User: The target is the Peptidase S12 Pab87-related C-terminal domain-containing protein.
Target sequence, counted from 1 along the chain: MRIDSKIYDAYVGQYELAPDFIITVSKEDNRLVAQAPGHPKIELLPESEIEFFVKEYDAQIMFVWSRNGEVTHSTIRLNGREAQAKKIK
Starting nanobody, also counted straight along its chain: QVQLQESGGGLVQPGGSLRLSCAASGSTIDDNLTGWYRQVPGKERELVATIFGDGNTYFADSARGRFTISRGNAKNTVYLQMNNLKPEDTAVYYCWSLDIFTGSSKTWGQGTQVTVSS

Here is the predicted structure of the unmutated complex.
Amino acid sequence: MRIDSKIYDAYVGQYELAPDFIITVSKEDNRLVAQAPGHPKIELLPESEIEFFVKEYDAQIMFVWSRNGEVTHSTIRLNGREAQAKKIK
Amino acid sequence: QVQLQESGGGLVQPGGSLRLSCAASGSTIDDNLTGWYRQVPGKERELVATIFGDGNTYFADSARGRFTISRGNAKNTVYLQMNNLKPEDTAVYYCWSLDIFTGSSKTWGQGTQVTVSS
Repeated sequence: MRIDSKIYDAYVGQYELAPDFIITVSKEDNRLVAQAPGHPKIELLPESEIEFFVKEYDAQIMFVWSRNGEVTHSTIRLNGREAQAKKIK
Repeated sequence: QVQLQESGGGLVQPGGSLRLSCAASGSTIDDNLTGWYRQVPGKERELVATIFGDGNTYFADSARGRFTISRGNAKNTVYLQMNNLKPEDTAVYYCWSLDIFTGSSKTWGQGTQVTVSS
């Protein structure tokens, strides 16, 4: 599945799962990648325009848009449980 | 409040093996991201290995193929099995654990010294 990578620009930023565990999301070569502190970058593979999964882990991320057209946070599902990561940049 | 206690460090010859343990008390770490960092004096801490809540693992390049990380059969313990140890593996090894569902900061242990020397 291919998605117009221009929408990915809205997802780029930093998402706080904990004060000392902030996930960096970036765009590389029309692909969306995420990186946890100390860990390598991993590709986020699209399931939809807002929902992504990773091949390496049982993990999904859903980007949440405000009515103002900005991404405000993401919902991360890991091992069947959900966590919230506030977009701080 | 979770408390982490490392054990299993010590002095070993090159090519030897050590098994580090990280025992948690106060609450469960079964669903936490848990792992090991190490620090050589004068350098920044570096990630060695991580075990995720679903059982998947990550290893830094320096550890891949020589180290394994696992959870104990009795819950609340994480092990780092270190094989074929080299002098460059000499460091203080720190266990850490993070519950991403609460949003609290990582918990760290006190560290255990591993020394690889002939």
The structures are computed too, and every effect on binding discussed here comes from scoring a modelled interface, not from a laboratory test. The starting design is the first template. The first candidate is D31Y + D54K + L98V. In the template, Asp31 (CDR1) forms a salt bridge with the target's Arg81. Asp54 (CDR2) hydrogen-bonds to the backbone of the target's Asp58 and packs against its Asn79, while Leu98 (CDR3) packs against its Phe21. What is the effect?

Reply: Together the three edits are predicted to be severely damaging, so the template stays as it was. The model finds no placement of this candidate that can be trusted, so its new contacts can't be read. Tyr31 cannot replace the salt bridge to Arg81, which probably contributes, but the shares of the three edits can't be separated.

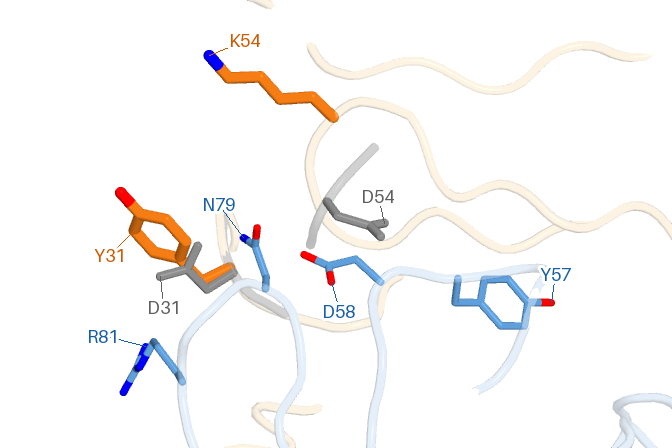
D31Y and D54K near the target's Tyr57, Asp58, Asn79 and Arg81, laid onto the earlier design's pose, with old side chains gray, new ones orange and target residues blue. Throughout, dashed lines are the polar contacts of just the one model drawn; the text follows the consensus of the predictions, so the two can differ.

User: Next, one edit on the same template: S105N. Ser105 is in CDR3 and only grazes the target's Pro19 and Asp20. Does Asn105 change much?

Reply: Yes. The modelled interaction gets much weaker, and the template is kept. Again there is no reliable placement to inspect. Because the edit is alone, the loss belongs to it, but the contacts don't explain it: one polar residue replaces another at a spot that had only light contact.

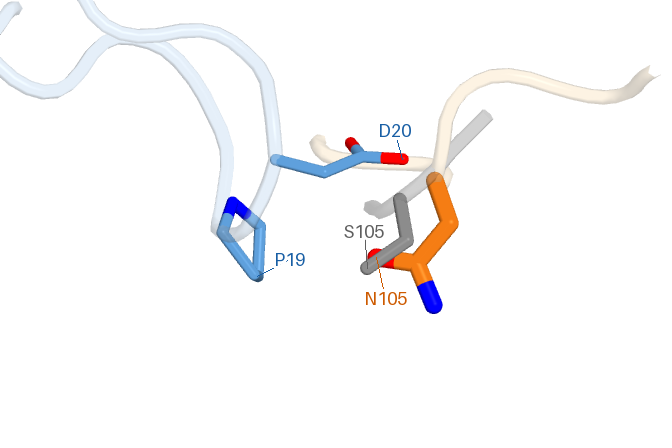
S105N beside the target's Pro19 and Asp20.

User: Now I100F + G103V + S105K, all in CDR3. Ile100 packs against the target's Leu17, Leu78 and Ala83. Gly103 lightly touches Leu17, Ala18 and Pro19, and Ser105 sits by Pro19 and Asp20. How does this candidate do?

Reply: It is expected to hurt binding badly, and the template does not change. The new contacts can't be read with any confidence. All three replacements are larger than the residues they replace, so crowding is a possible reason, though not one the model can confirm.

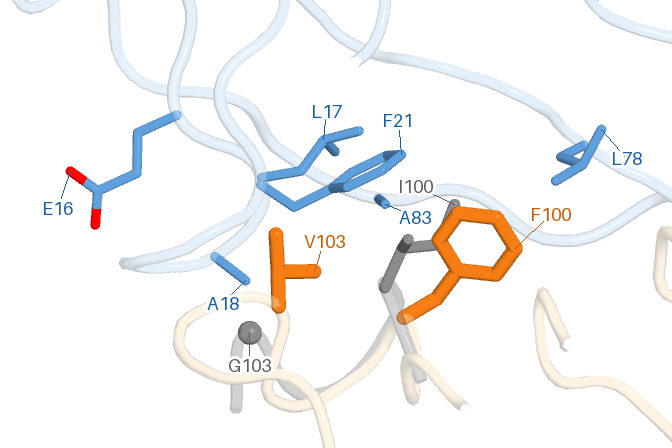
I100F and G103V near the target's Leu17, Ala18, Phe21, Leu78 and Ala83, laid onto the earlier design's pose.

User: The next candidate is G53P + F101Y. Gly53 (CDR2) makes a hydrogen bond from its backbone to the target's Asn79. Phe101 (CDR3) packs against Arg81, Glu82 and Ala83. What happens?

Reply: The pair is computed to be highly favorable, and it becomes the new template. Pro53 keeps the backbone hydrogen bond and adds packing against the target's Leu78 and Asn79. Tyr101 keeps all of Phe101's packing, and its side chain adds a hydrogen bond to the backbone of Leu78. Tyrosine's hydroxyl offers polar bonding that phenylalanine lacks, which likely helps, but the two edits were not tested apart.

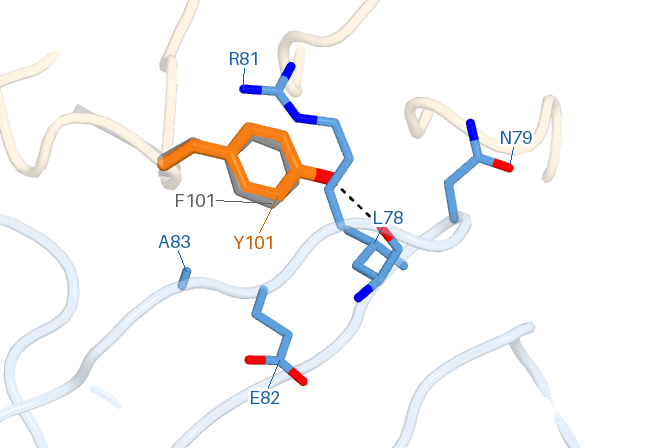
F101Y against the target's Leu78, Arg81, Glu82 and Ala83.

User: On that template, F52W. Phe52 is in CDR2 and packs against the target's Tyr57. What does the larger aromatic do?

Reply: It is predicted to be advantageous, by a clear margin, and Trp52 is carried forward. It packs against the target's Phe21, Ala36, His39 and Leu78 and hydrogen-bonds to His39, although the packing on Tyr57 is lost. Nearby, Asp54 gives up its hydrogen bond to Asp58's backbone and gains packing on Leu78. Trp52's greater aromatic surface and its ability to hydrogen-bond probably outweigh those losses.

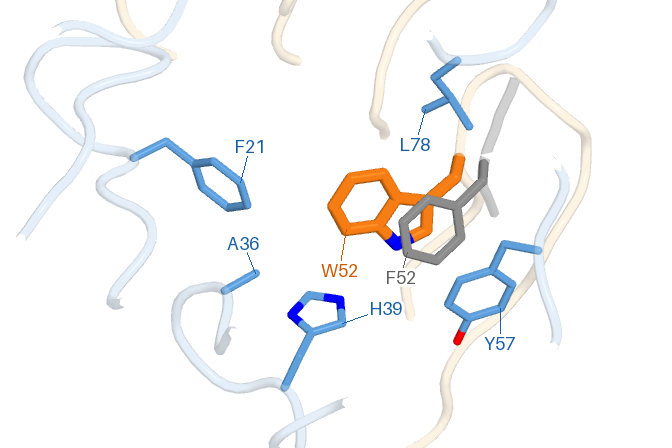
F52W among the target's Phe21, Ala36, His39, Tyr57 and Leu78.

User: Next, W52R + K106R. Trp52 has the contacts you just described. Lys106 (CDR3) hydrogen-bonds to the target's Asp20 through its own backbone, and its side chain hydrogen-bonds to Asp20's backbone and packs there. Is arginine accepted at both places?

Reply: The modelled interaction gets far weaker, so Trp52 and Lys106 remain. No dependable placement emerges. Arg52 puts a charge where an aromatic side chain had been packing largely on nonpolar residues, a plausible cause. K106R preserves the positive charge, but its own effect is unknown.

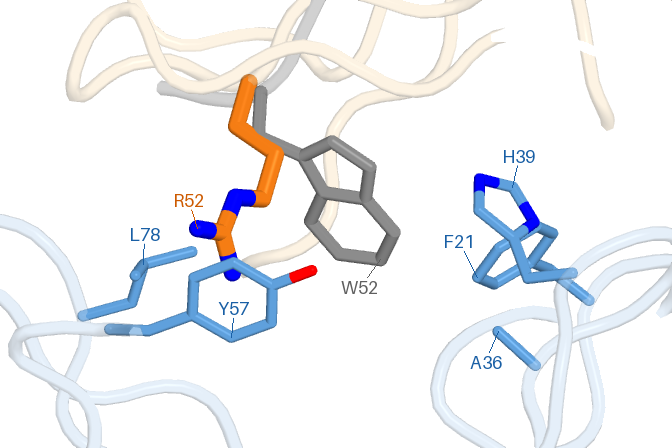
W52R near the target's Phe21, Ala36, His39 and Leu78, laid onto the earlier design's pose.

User: Then N56I by itself. Asn56, in CDR2, packs against the target's Tyr57. Does a nonpolar side chain suit that spot?

Reply: On this template it is computed to be unfavorable, a plain loss though not a collapse, and Asn56 is kept. Ile56 still packs against Tyr57, and no other contact is seen to change, so the contacts don't explain the result.

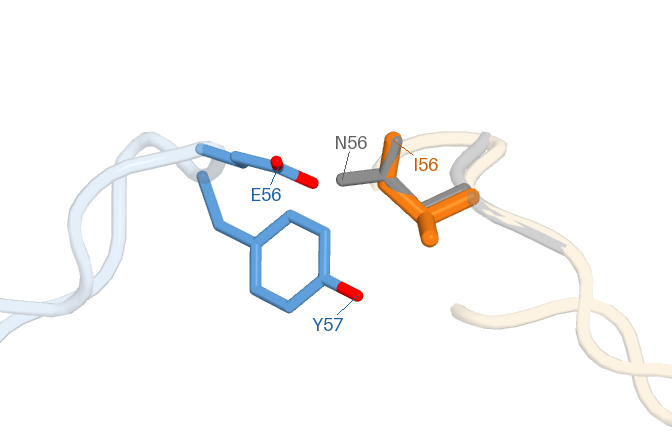
N56I beside the target's Glu56 and Tyr57.

User: Now Y101W + K106G. Tyr101 packs against the target's Arg81, Glu82 and Ala83 and hydrogen-bonds to Leu78's backbone. Lys106 has its backbone and side-chain bonds at Asp20. What is the result?

Reply: The candidate is expected to hurt, by a clear amount, and the template stands. Trp101 gains packing on Leu78 but loses the hydrogen bond to its backbone. Gly106 keeps only its backbone hydrogen bond to Asp20. Trp96, also in CDR3, picks up a hydrogen bond to Asp20 and packing on Phe21. The lost side-chain hydrogen bonds may outweigh these gains, but the two edits can't be judged separately.

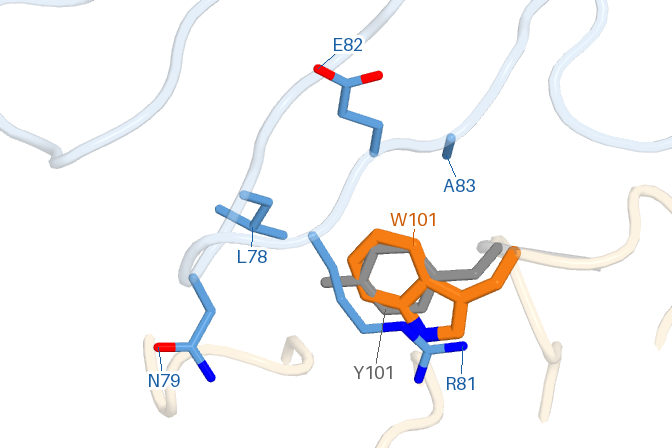
Y101W against the target's Leu78, Arg81, Glu82 and Ala83.

User: What about N56R + Y101M? Asn56 packs on the target's Tyr57, and Tyr101 has the contacts just listed.

Reply: This pair is predicted to be highly damaging, and neither edit is kept. The model does not settle on a credible placement. Met101 has neither the aromatic ring nor the hydroxyl of Tyr101, a likely part of the problem, while the share due to Arg56 is unknown.

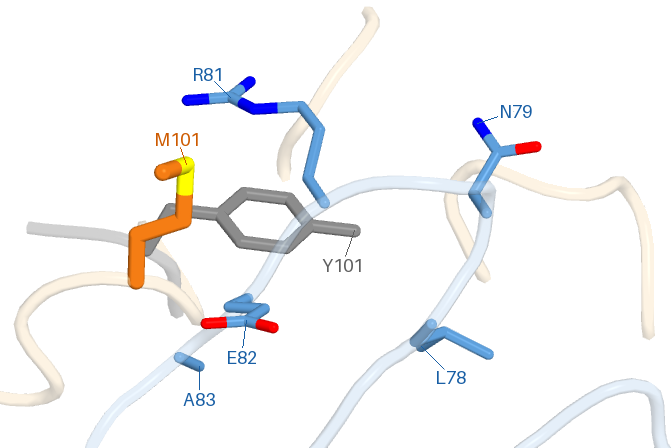
Y101M near the target's Leu78, Arg81, Glu82 and Ala83, laid onto the earlier design's pose.

User: Next, D54E + L98K. Asp54 now packs against the target's Leu78 and Asn79, and Leu98 packs against Ala18 and Phe21. How do these fare?

Reply: The modelled interaction gets drastically weaker, and the template is unchanged. Its contacts can't be read reliably. Lys98 brings a charge to a nonpolar contact, which is the easier change to suspect. Glu54 keeps the negative charge on a longer side chain, and its effect alone is not known.

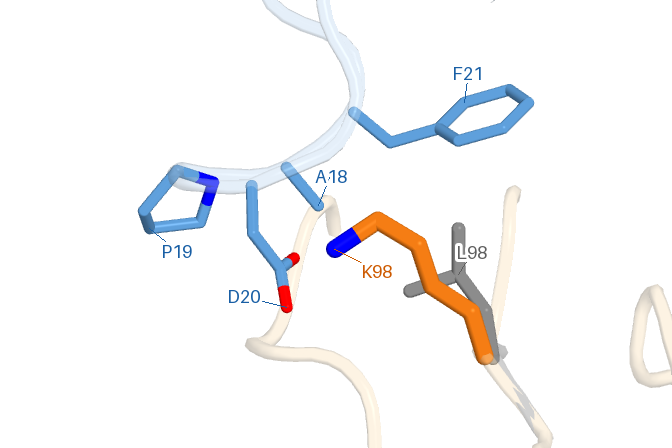
L98K near the target's Ala18 and Phe21, laid onto the earlier design's pose.

User: Now D31W + N56M + G103L, one edit in each binding loop. Asp31 holds the salt bridge to the target's Arg81, Asn56 packs on Tyr57, and Gly103 grazes Leu17, Ala18 and Pro19. What follows?

Reply: A large loss is predicted, and all three original residues stay. There is no trustworthy placement. Trp31 cannot form the salt bridge with Arg81, so lost charge pairing is a reasonable suspect, but the trio can't be untangled.

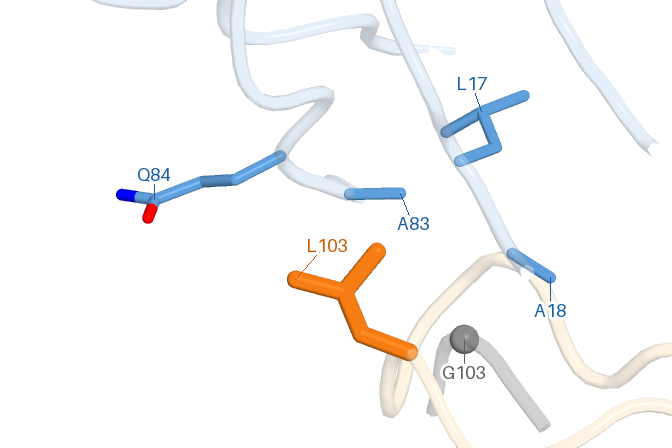
G103L near the target's Leu17, Ala18 and Ala83.

User: Then D54N + Y101S. Asp54 packs on the target's Leu78 and Asn79. Tyr101 packs on Arg81, Glu82 and Ala83 and bonds to Leu78's backbone. Are the smaller changes in charge and size accepted?

Reply: The candidate is computed to be very unfavorable, so Asp54 and Tyr101 remain. The new interface is not modelled with confidence. Ser101 is far smaller than tyrosine and has no ring to pack with, which probably matters. This says little about Asn54 on its own.

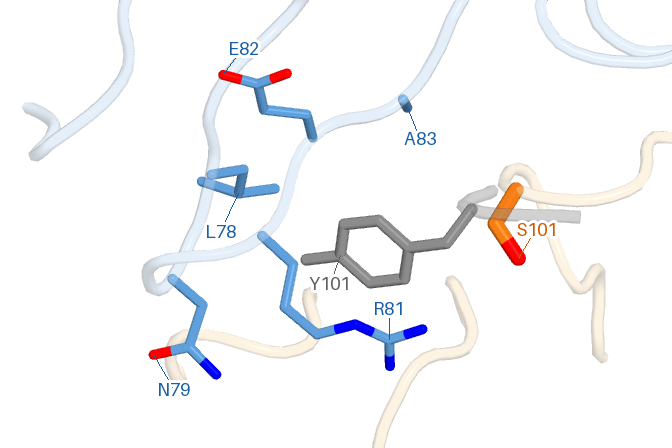
Y101S near the target's Leu78, Arg81, Glu82 and Ala83, laid onto the earlier design's pose.

User: W96I + L98M comes next. Trp96 only skims the target's Phe21 in this template, while Leu98 packs on Ala18 and Phe21. Can other nonpolar side chains stand in?

Reply: Not according to the model: the pair is expected to hurt severely, and the template holds. No reliable contacts are available. Both replacements are still nonpolar, so simple polarity doesn't account for the drop, and its cause stays open.

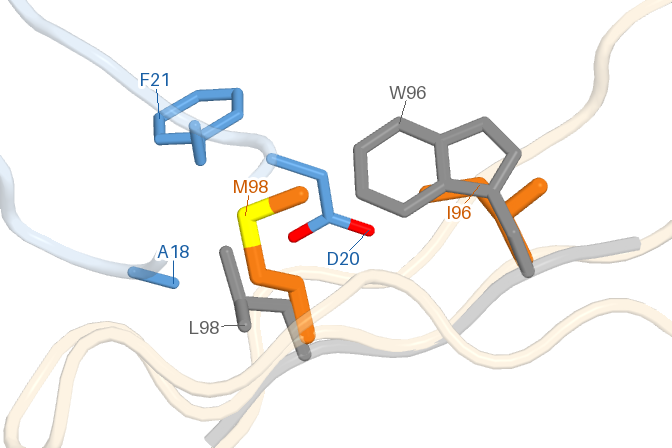
W96I and L98M near the target's Ala18, Asp20 and Phe21, laid onto the earlier design's pose.

User: Now D54N + N56I + K106G. Asp54 packs on the target's Leu78 and Asn79, and Asn56 on Tyr57. Lys106 makes its backbone and side-chain bonds at Asp20. What does the combination do?

Reply: It is predicted to be clearly advantageous, and all three edits enter the template. Asn54 keeps its packing and adds a side-chain hydrogen bond to the backbone of Tyr57. Ile56 still packs on Tyr57, and Gly106 retains its backbone bond to Asp20. Trp96 gains a hydrogen bond to Asp20. Trp52 gains packing on Tyr57 but loses its hydrogen bond to His39. Asn54's new bond may help, yet credit can't be divided, especially as N56I alone was unfavorable on the previous template.

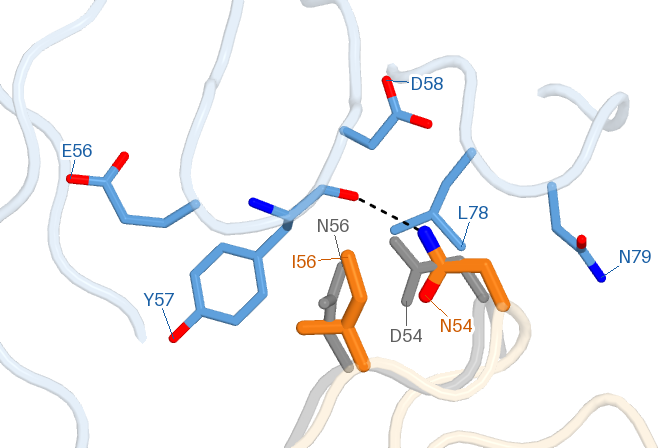
D54N and N56I near the target's Tyr57, Asp58, Leu78 and Asn79.

User: On this template, W96H + Y101Q. Trp96 hydrogen-bonds to the target's Asp20 and packs on Phe21. Tyr101 still has its packing and its bond to Leu78's backbone. What now?

Reply: The modelled interaction gets much weaker, and both aromatic residues are retained. The placement is too uncertain to read. Gln101 is polar but has no aromatic ring, so lost packing is a plausible factor. His96 may contribute too.

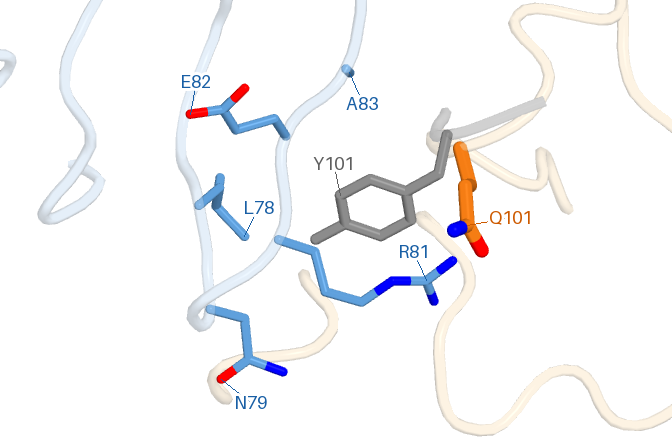
Y101Q near the target's Leu78, Arg81, Glu82 and Ala83, laid onto the earlier design's pose.

User: Next, N54F + I100M + S105D. Asn54 bonds to the backbone of the target's Tyr57 and packs on Leu78 and Asn79. Ile100 now only brushes Leu17 and Ala83, and Ser105 lies lightly against Ala18, Pro19 and Asp20. What is the effect?

Reply: It is predicted to be strongly damaging, and the template is not altered. This time the contacts can be read. Phe54 keeps the packing but loses the hydrogen bond, and Pro53 loses its backbone bond to Asn79. Met100 packs on Leu17 and Leu78. Asp105 packs on Pro19 and Asp20, placing two negative charges close together. That repulsion and the lost hydrogen bonds likely outweigh the added packing.

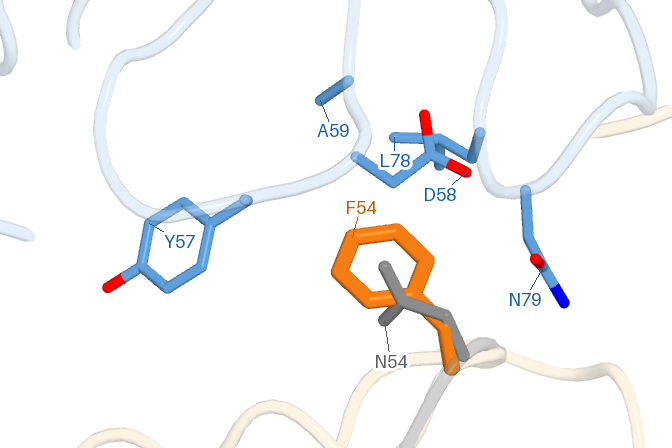
N54F near the target's Tyr57, Leu78 and Asn79.

User: Now Y101F + G106F. Tyr101 has its ring packing and its bond to Leu78's backbone, and Gly106 has a backbone hydrogen bond to the target's Asp20. Does more nonpolar surface help?

Reply: Here it is computed to be highly unfavorable, so Tyr101 and Gly106 stay. Phe101 keeps the packing on Arg81, Glu82 and Ala83 but loses the hydrogen bond. Phe106 packs on Asp20 and Phe21 but loses its backbone bond, and Trp96 loses its contacts with those same two target residues. The lost polar contacts probably matter, though the edits' shares are unclear.

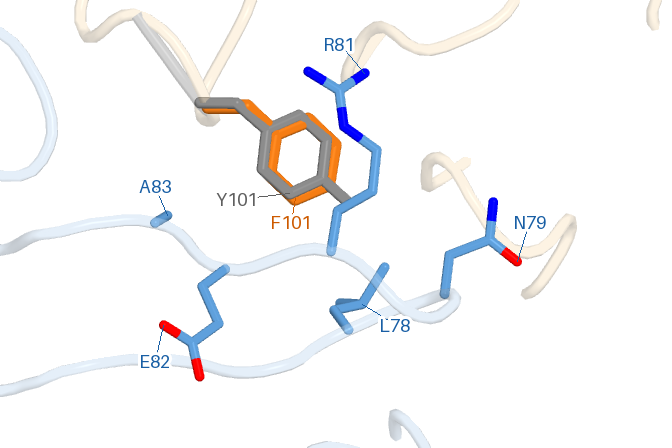
Y101F against the target's Leu78, Arg81, Glu82 and Ala83.

User: And Y58F + W96D? Tyr58 (CDR2) packs on the target's His39 and Pro40, while Trp96 bonds to Asp20 and packs on Phe21.

Reply: The pair is expected to hurt a great deal, and the template remains. Phe58 keeps the packing on His39 and Pro40. Asp96 loses Trp96's contacts and sits near Asp20 with the same negative charge. Gly106's backbone bond to Asp20 and Leu47's packing on His39 also disappear. Charge repulsion at position 96 is the likelier cause, but Y58F was not tested alone.

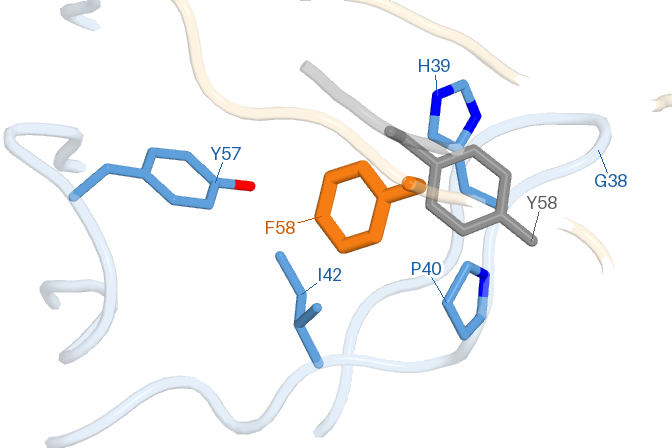
Y58F against the target's His39 and Pro40.

User: Which design is best overall, and what does this target want from a binder?

Reply: The best is the template formed by D54N + N56I + K106G, which also carries G53P, F101Y and F52W. It is predicted to be far better than the starting design, with a confidently modelled interface.
Final sequence: QVQLQESGGGLVQPGGSLRLSCAASGSTIDDNLTGWYRQVPGKERELVATIWPNGITYFADSARGRFTISRGNAKNTVYLQMNNLKPEDTAVYYCWSLDIYTGSSGTWGQGTQVTVSS

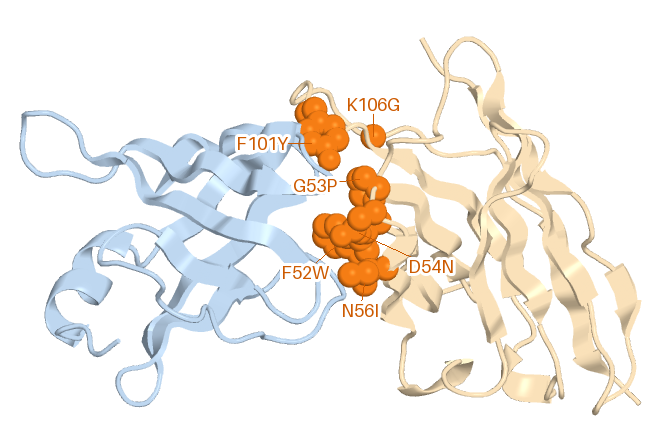
The whole final complex, with the target pale blue, the binder pale orange, and the side chains that differ from the start shown as orange spheres.

The predictions favor aromatic side chains at two central positions. At 52, Trp beats Phe in a direct comparison, reaching the target's Phe21, His39, Tyr57 and Leu78 in the final design. At 101, Tyr combines packing on Arg81, Glu82 and Ala83 with a hydrogen bond to Leu78's backbone. Candidates with Phe, Trp, Met, Ser or Gln there all do worse, though each carries another edit.

Around them, the predictions favor keeping an acid at 31 to pair with Arg81, Leu at 98 against Ala18 and Phe21, and Trp at 96 by Asp20 and Phe21. Every candidate that changes one of these does far worse, but always in company. Pro53 and Asn54 belong to successful combinations and add contacts around Tyr57, Leu78 and Asn79. Asn54 also appears in one losing pair, so it is no guarantee.

Near Asp20, a backbone hydrogen bond from position 106 seems useful, and Gly serves in the best design. Ile56 depends on context: it is unfavorable alone, yet part of the best combination. Ser105 is best left alone, since even Asn is predicted to be damaging there without any other edit. Larger residues at Gly103 appear only in losing groups.

What to avoid, as far as these predictions go, is negative charge beside Asp20, charged side chains in the nonpolar contacts around 52 and 98, and extra packing bought by giving up hydrogen bonds. Most of these cautions come from combined edits, so single-edit tests would be needed to firm them up.